The target is barstar (barnase inhibitor) from Gammaproteobacteria.

Target sequence: MIKQANNNQIILQHAIAPANAICLAQDGKLNKQSILTCLQKHFSFPDYFGGNFDAAYDLLLDIVDTLTAPTLWRFCTGSQPTTDSDALASWQQLMQDLMHYADSKGVKLQVELFIEP

Starting binder sequence: NPVDLGNLTDEEKFRELIKAYKAAKEAIKNGEPSSKAFFFRKLYAAFLNDEKRKKPADEMLKEIKKLKKEAAQ

The two are predicted to dock like this:
Amino acid sequence: MIKQANNNQIILQHAIAPANAICLAQDGKLNKQSILTCLQKHFSFPDYFGGNFDAAYDLLLDIVDTLTAPTLWRFCTGSQPTTDSDALASWQQLMQDLMHYADSKGVKLQVELFIEP
Amino acid sequence: NPVDLGNLTDEEKFRELIKAYKAAKEAIKNGEPSSKAFFFRKLYAAFLNDEKRKKPADEMLKEIKKLKKEAAQ
């Protein structure tokens, strides 16, 4: 059976996120700091975390290595934050890279982003 | 910084993996694991389906994870 595995895109939802979604924004701003802070908190990064996307990738790969079942990570933007588009693009690339890595290991990782009104 | 991997053979990539592994170990021991471990992880991914090189690559990754766990204490 040919695998339909090229859908390593973030699933966009224009809706209010479930309560447990990982909010990328902090204090009405969506930027590099808010993204890295939410990842650090949610995934419990160790104290040596260097506060950049390369460091986050390294640590999230370790988490992906622990996955044994189909997994969904759900994020949200918060309501109309002041958004740094380069930072959001960096987060998007990070998630896409992680989904690609998971696929290479035979583990399904899906990522949703709720763009909240 | 990172070598352009698009022009390397699998054997050349494996030699770069070994170099990145050694650099990551040294960086972790010096308390600076993030960028060197990141680079090792990018190279490691190329070997996930390499029947000959996967086992030694996995052994390197296992050691890196062990060292990072020790550094996190």
């Amino acid at each position: 059976m040919i695998k339909q595995a090229n859908n390593n895109q973030i699933i966009l939802q224009h809706a209010i996120a479930p309560a447990n979604a990982i909010c990328l924004a902090q204090d009405g701003k969506l930027n590099k700091q808010s993204i890295l802070t939410c990842l650090q908190k949610h995934f419990s990064f160790p104290d040596y975390f260097g506060g950049n996307f390369d460091a986050a990738y390294d640590l999230l790969l370790d988490i992906v290595d622990t996955l044994t079942a189909p997994t969904l990570w759900r994020f949200c933007t918060g309501s109309q934050p002041t958004t740094d588009s380069d930072a959001l693009a960096s987060w998007q690339q990070l998630m896409q890279d992680l989904m690609h890595y998971a696929d290479s290991k035979g583990v399904k990782l899906q990522v949703e982003l709720f763009i909240e009104p | 910084n990172p070598v352009d991997l698009g022009n390397l053979t699998d054997e050349e990539k494996f030699r770069e993996l070994i170099k990145a592994y050694k650099a990551a170990k040294e960086a972790i021991k010096n308390g600076e694991p993030s960028s060197k471990a990141f680079f090792f992880r990018k190279l490691y991914a190329a070997f996930l389906n390499d029947e000959k090189r996967k086992k030694p690559a996995d052994e390197m990754l296992k050691e890196i994870k062990k060292l990072k766990k020790e550094a996190a204490q």

All structures were computer-generated, and the effects on binding were predicted from those models rather than measured.

## Variant 1: Lys65Asn

Lys65Asn caused a large predicted loss. In helix 3 of the binder, Lys65 had rested against target Asp62 and Asp65, forming a salt bridge with the latter. Asparagine is shorter and uncharged, so it could not replace that bridge, and the variant had no reliable docked pose.

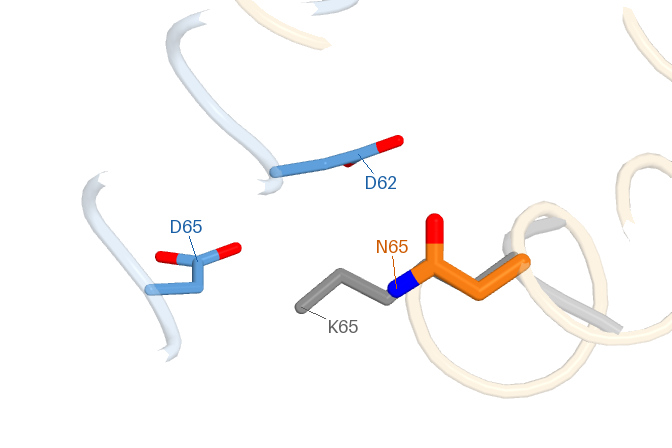
Lys65Asn overlaid on the earlier pose near target Asp62 and Asp65, with the old side chain gray, the new one orange and target residues blue. These views use one predicted model apiece and draw its polar contacts as dashes; the discussion ignores those that don't recur across predictions.

## Variant 2: Asn7Leu and Lys65Glu

Asn7Leu with Lys65Glu ranked far worse than the working design, still the starting sequence. The binder's loop residue Asn7 had made no stable target contact. Glu65 would face the target's aspartates with a like charge, making repulsion a plausible cause, although the mutations were not separated and the binding mode was uncertain.

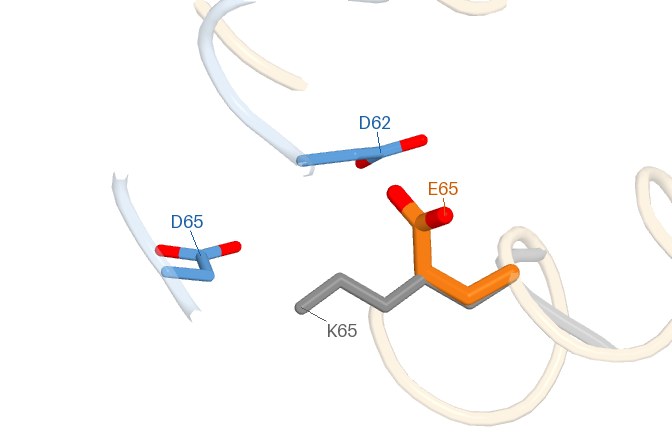
Lys65Glu overlaid on the earlier pose, with target Asp62 and Asp65.

## Variant 3: Ser34His and Tyr44Leu

Combining Ser34His and Tyr44Leu, both in helix 2, sharply decreased predicted affinity. Ser34 had contacted target Ala55, whereas histidine also reached Tyr48 and Leu59 and hydrogen-bonded to Asp58. Leu44 gave up the tyrosine's faint contact with target Tyr101, and binder Lys65 no longer lay against Asp62. The larger histidine may have shifted the binder, but either mutation could have been responsible.

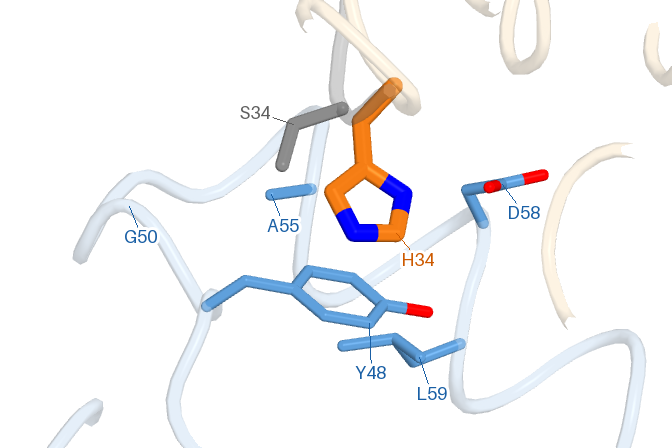
Ser34His with target Tyr48, Gly50, Ala55, Asp58 and Leu59.

## Variant 4: Phe38Tyr

Phe38Tyr left the ranking essentially unchanged and was not adopted. In helix 2, Phe38 had lain against target Asp54 and Tyr57, while tyrosine retained only the Asp54 contact. The added hydroxyl appeared to be tolerated without offering an advantage.

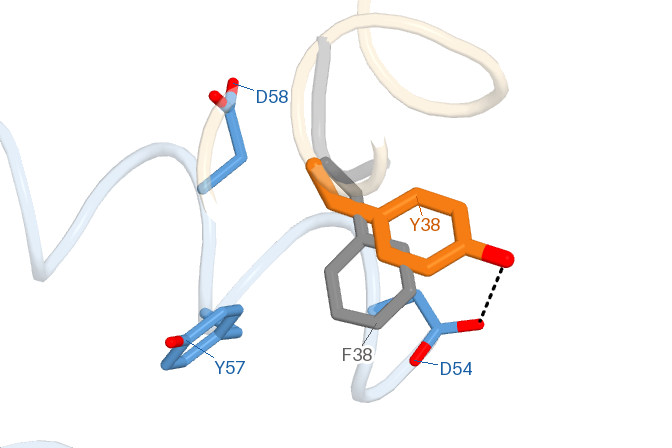
Phe38Tyr with target Asp54, Tyr57 and Asp58.

## Variant 5: Ala45Glu

The Ala45Glu variant underperformed in silico. Ala45, in helix 2, had only grazed target Tyr101, whereas glutamate packed against it and hydrogen-bonded to Tyr57. The new contacts did not explain the loss, though partly burying a carboxylate against an acidic target may have been costly.

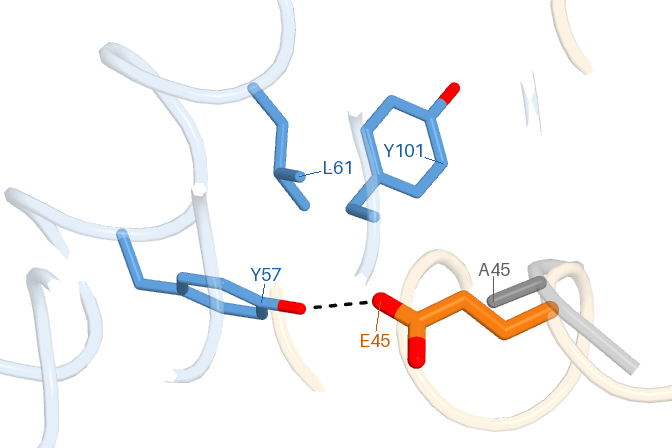
Ala45Glu with target Tyr57, Leu61 and Tyr101.

## Variant 6: Ala37Thr and Ala45Ile

A large predicted loss followed Ala37Thr with Ala45Ile, and no dependable pose emerged. These helix 2 alanines had lightly touched target Asp58 and Tyr101, respectively. Both replacements are bulkier and beta-branched, so they may have crowded the interface or destabilized the helix.

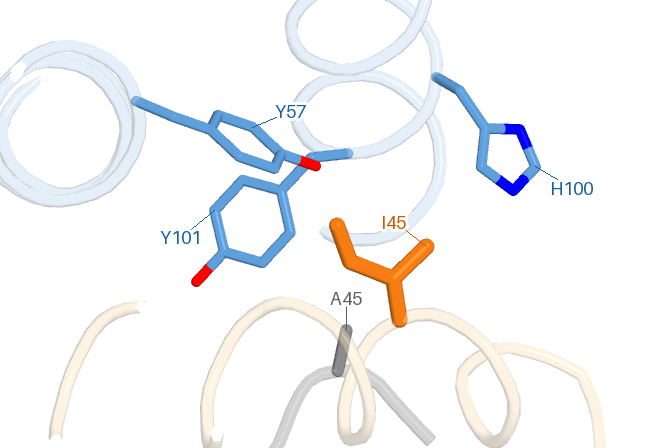
Ala45Ile with target Tyr57, His100 and Tyr101.

## Variant 7: Pro33Gln

Pro33Gln ranked far worse. Both residues, early in helix 2, packed against target Tyr48, so the contacts offered no clear explanation. Proline's rigid ring may have suited the aromatic surface, or the start of the helix, better than a flexible polar chain.

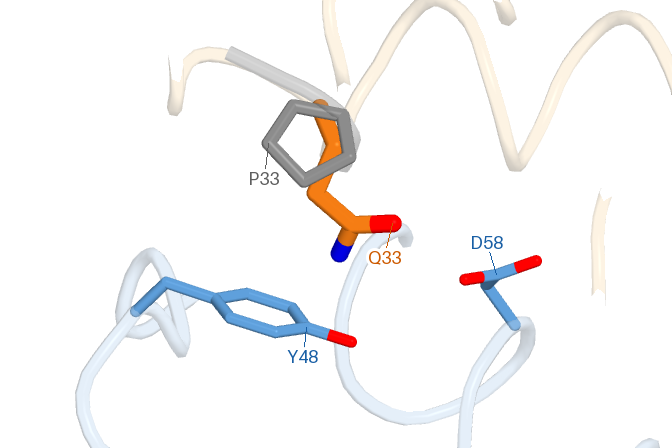
Pro33Gln with target Tyr48 and Asp58.

## Variant 8: Lys68Ile

Predicted affinity fell steeply with Lys68Ile. From helix 3, Lys68 had formed salt bridges with target Asp58 and Asp62. Isoleucine offered these carboxylates no charged partner, which probably explained why the binder could not be placed with confidence.

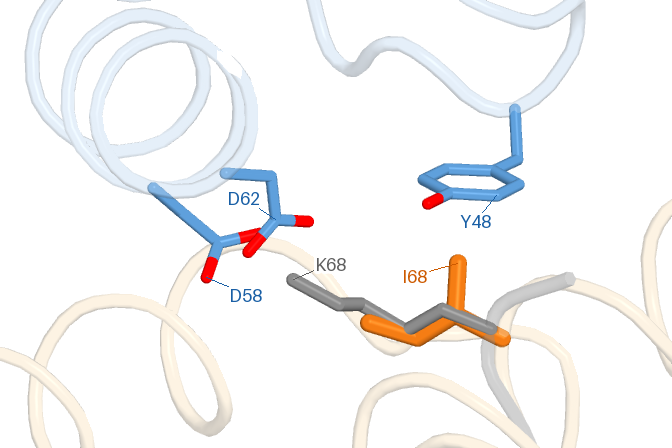
Lys68Ile overlaid on the earlier pose, with target Tyr48, Asp58 and Asp62.

## Variant 9: Glu26Ser and Arg41Phe

Glu26Ser with Arg41Phe underperformed badly in silico and lacked a reliable pose. Glu26, in helix 1, had no persistent target contact. Arg41, in helix 2, had packed against target Leu61, formed salt bridges with Asp62 and Asp65, and hydrogen-bonded to Tyr101. Phenylalanine could supply none of those polar interactions, making it the likelier cause.

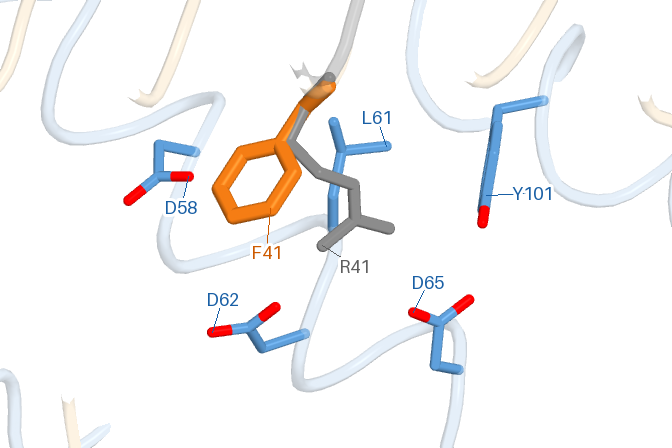
Arg41Phe overlaid on the earlier pose, with target Asp58, Leu61, Asp62, Asp65 and Tyr101.

## Variant 10: Lys68Ser

Lys68Ser produced a large predicted loss, with the binding mode unresolved. Serine is polar but short and neutral, and could not maintain the salt bridges to target Asp58 and Asp62. Together with the isoleucine result, this suggested a need for lysine's charge and reach.

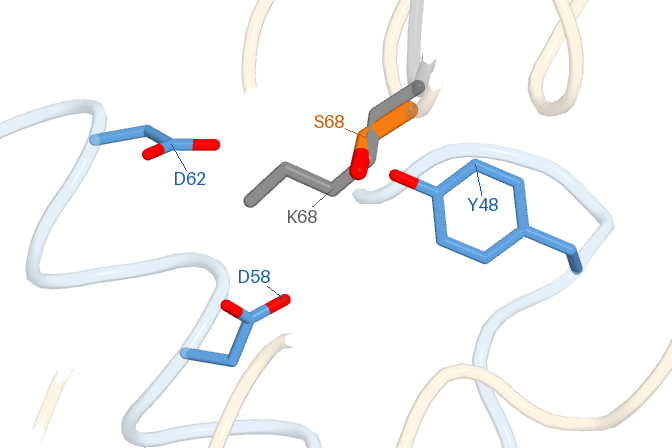
Lys68Ser overlaid on the earlier pose, with target Tyr48, Asp58 and Asp62.

## Variant 11: Phe38Tyr and Ala71Leu

Phe38Tyr with Ala71Leu outperformed the starting sequence in silico and became the working design. Tyr38 kept the phenylalanine's contacts with target Asp54 and Tyr57. In helix 3, Leu71 packed against target Tyr48, which alanine had only brushed. Binder Lys68 also settled against Tyr48, and Ala37 against Asp58. Because Phe38Tyr alone had been neutral, the gain probably came from leucine covering the aromatic ring, although a joint effect remained possible.

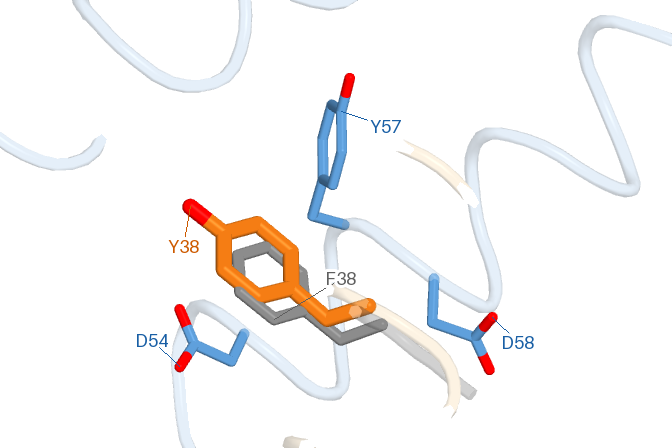
Phe38Tyr with target Asp54, Tyr57 and Asp58.

## Variant 12: Tyr38Phe and Arg41Leu

Tyr38Phe with Arg41Leu ranked far below the new working design and gave no trustworthy pose. The reversion at position 38 restored a ring that had earlier served equally well. The loss therefore more likely reflected Leu41, which could neither pair with target Asp62 and Asp65 nor hydrogen-bond to Tyr101.

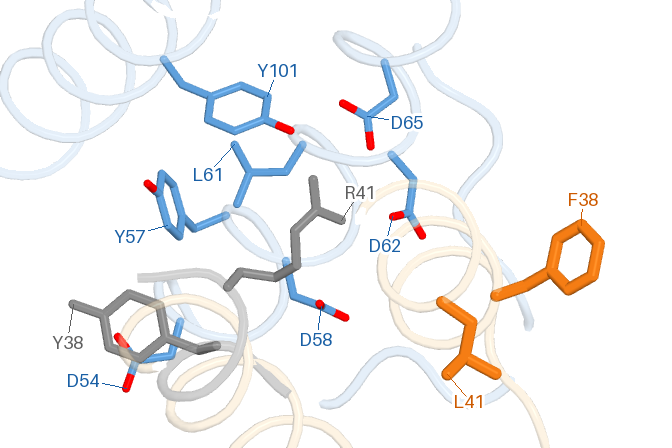
Arg41Leu and Tyr38Phe overlaid on the earlier pose, with target Asp54, Tyr57, Asp58, Leu61, Asp62, Asp65 and Tyr101.

## Variant 13: Ser34Gly

Ser34Gly increased predicted affinity and was added to the working design. By this stage Ser34 only skimmed target Gly50, Asn52 and Ala55, and glycine made similarly faint contact with Asp54 and Ala55. However, the neighboring binder residue, Ser35, now packed against target Asp54 and hydrogen-bonded to it. Removing the side chain may have let this end of helix 2 sit closer, consistent with the loss in the variant carrying His34.

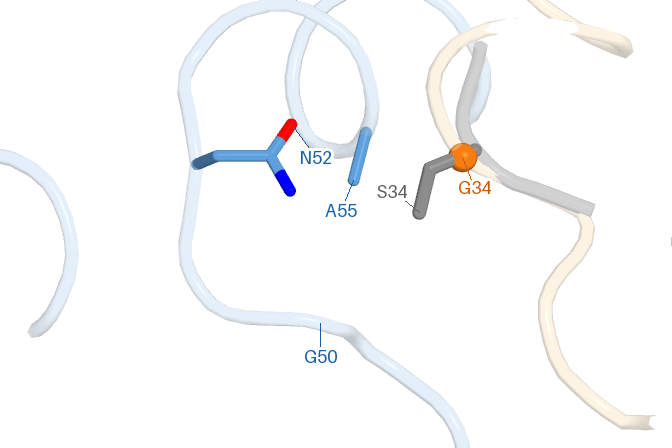
Ser34Gly with target Gly50, Asn52 and Ala55.

## Variant 14: Arg41Gln and Leu71Ile

With Arg41Gln and Leu71Ile, predicted affinity decreased greatly and docking was uncertain. Glutamine can form hydrogen bonds but lacks the charge that paired Arg41 with target Asp62 and Asp65. Isoleucine's different branching may also have fitted target Tyr48 less well, and the two effects could not be distinguished.

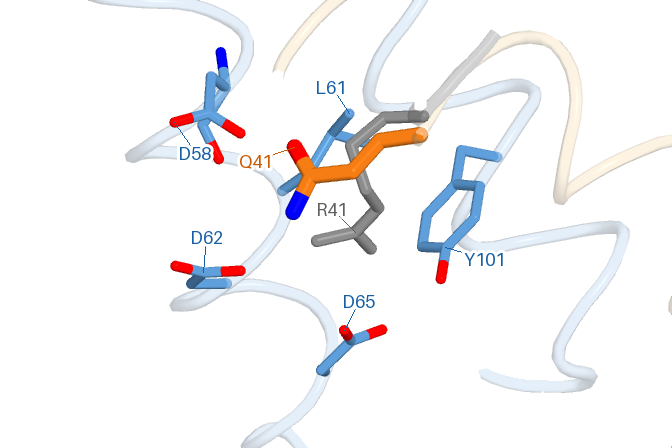
Arg41Gln overlaid on the earlier pose, with target Asp58, Leu61, Asp62, Asp65 and Tyr101.

## Variant 15: Ser35Tyr and Lys42Met

Ser35Tyr with Lys42Met, both in helix 2, gave a predicted loss. Tyr35 still lay against target Asp54 but lacked serine's hydrogen bond. Lys42 had contacted target Tyr57 in the starting design, but neither it nor methionine did so consistently here. The missing hydrogen bond was a plausible cause, though removing a positive charge near an acidic target may have contributed.

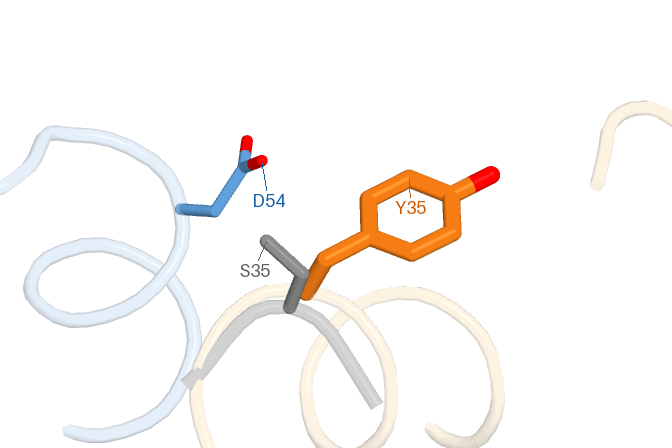
Ser35Tyr with target Asp54.

## Variant 16: Leu48His

Leu48His ranked worse. The binder's Leu48, in helix 2, had nestled against target Tyr101, Ser104 and Lys105, which histidine touched only weakly. Binder Ala45 also lost the packing it had by then acquired against Tyr101. The flat, polar ring apparently fitted this patch less well than an aliphatic side chain.

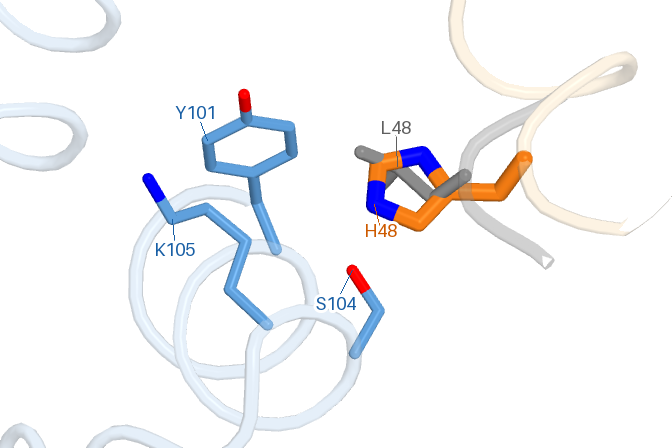
Leu48His with target Tyr101, Ser104 and Lys105.

## Variant 17: Lys65Asn and Leu71Ile

Lys65Asn with Leu71Ile strongly underperformed in silico, leaving no credible pose. Asn65 could not keep the salt bridge to target Asp65, and this mutation alone had already caused a large predicted loss. Any effect of Ile71 on packing against target Tyr48 remained unresolved.

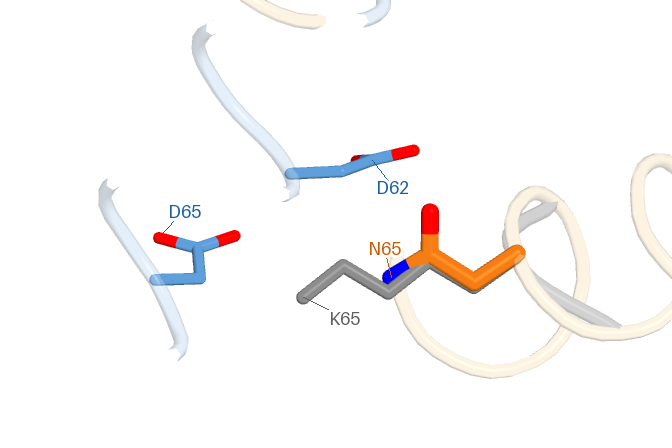
Lys65Asn overlaid on the earlier pose, with target Asp62 and Asp65.

## Final design and target preferences

The best design was variant 13, which carried Ser34Gly, Phe38Tyr and Ala71Leu. It ranked far better than the starting sequence, and its interface was modelled with confidence.

Final binder sequence: NPVDLGNLTDEEKFRELIKAYKAAKEAIKNGEPGSKAYFFRKLYAAFLNDEKRKKPADEMLKEIKKLKKELAQ

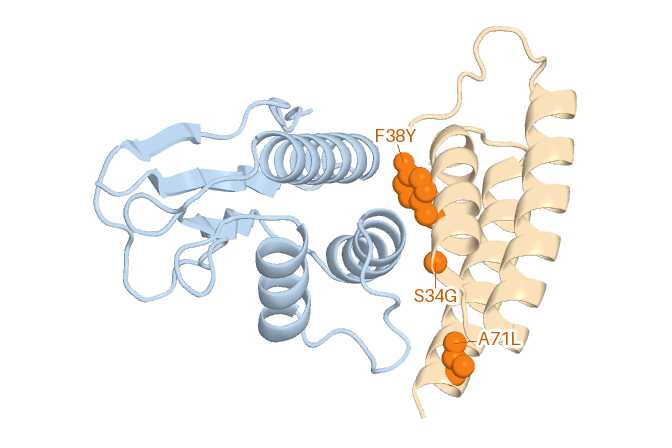
The final complex, with the target pale blue, the binder pale orange and side chains that differ from the start as orange spheres.

The predictions favored long, positively charged side chains at binder positions 41, 65 and 68, facing target Asp58, Asp62 and Asp65. Every variant that replaced Arg41, Lys65 or Lys68 ranked far worse, although Arg41 was never mutated alone.

Around this charged center, they favored nonpolar packing, with binder Pro33, Leu71 and Ala72 against target Tyr48, and binder Leu48 against target Tyr101, Ser104 and Lys105. Either phenylalanine or tyrosine served at position 38, beside target Asp54 and Tyr57. Small residues appeared to suit the remaining contacts of helix 2: glycine at 34, serine at 35 for its hydrogen bond to target Asp54, and alanine at 37 and 45.

The changes to avoid, by these predictions, were neutralizing or reversing the basic residues, placing polar side chains at 33 or 48, and probably adding bulk at the small positions, even where it created new contacts.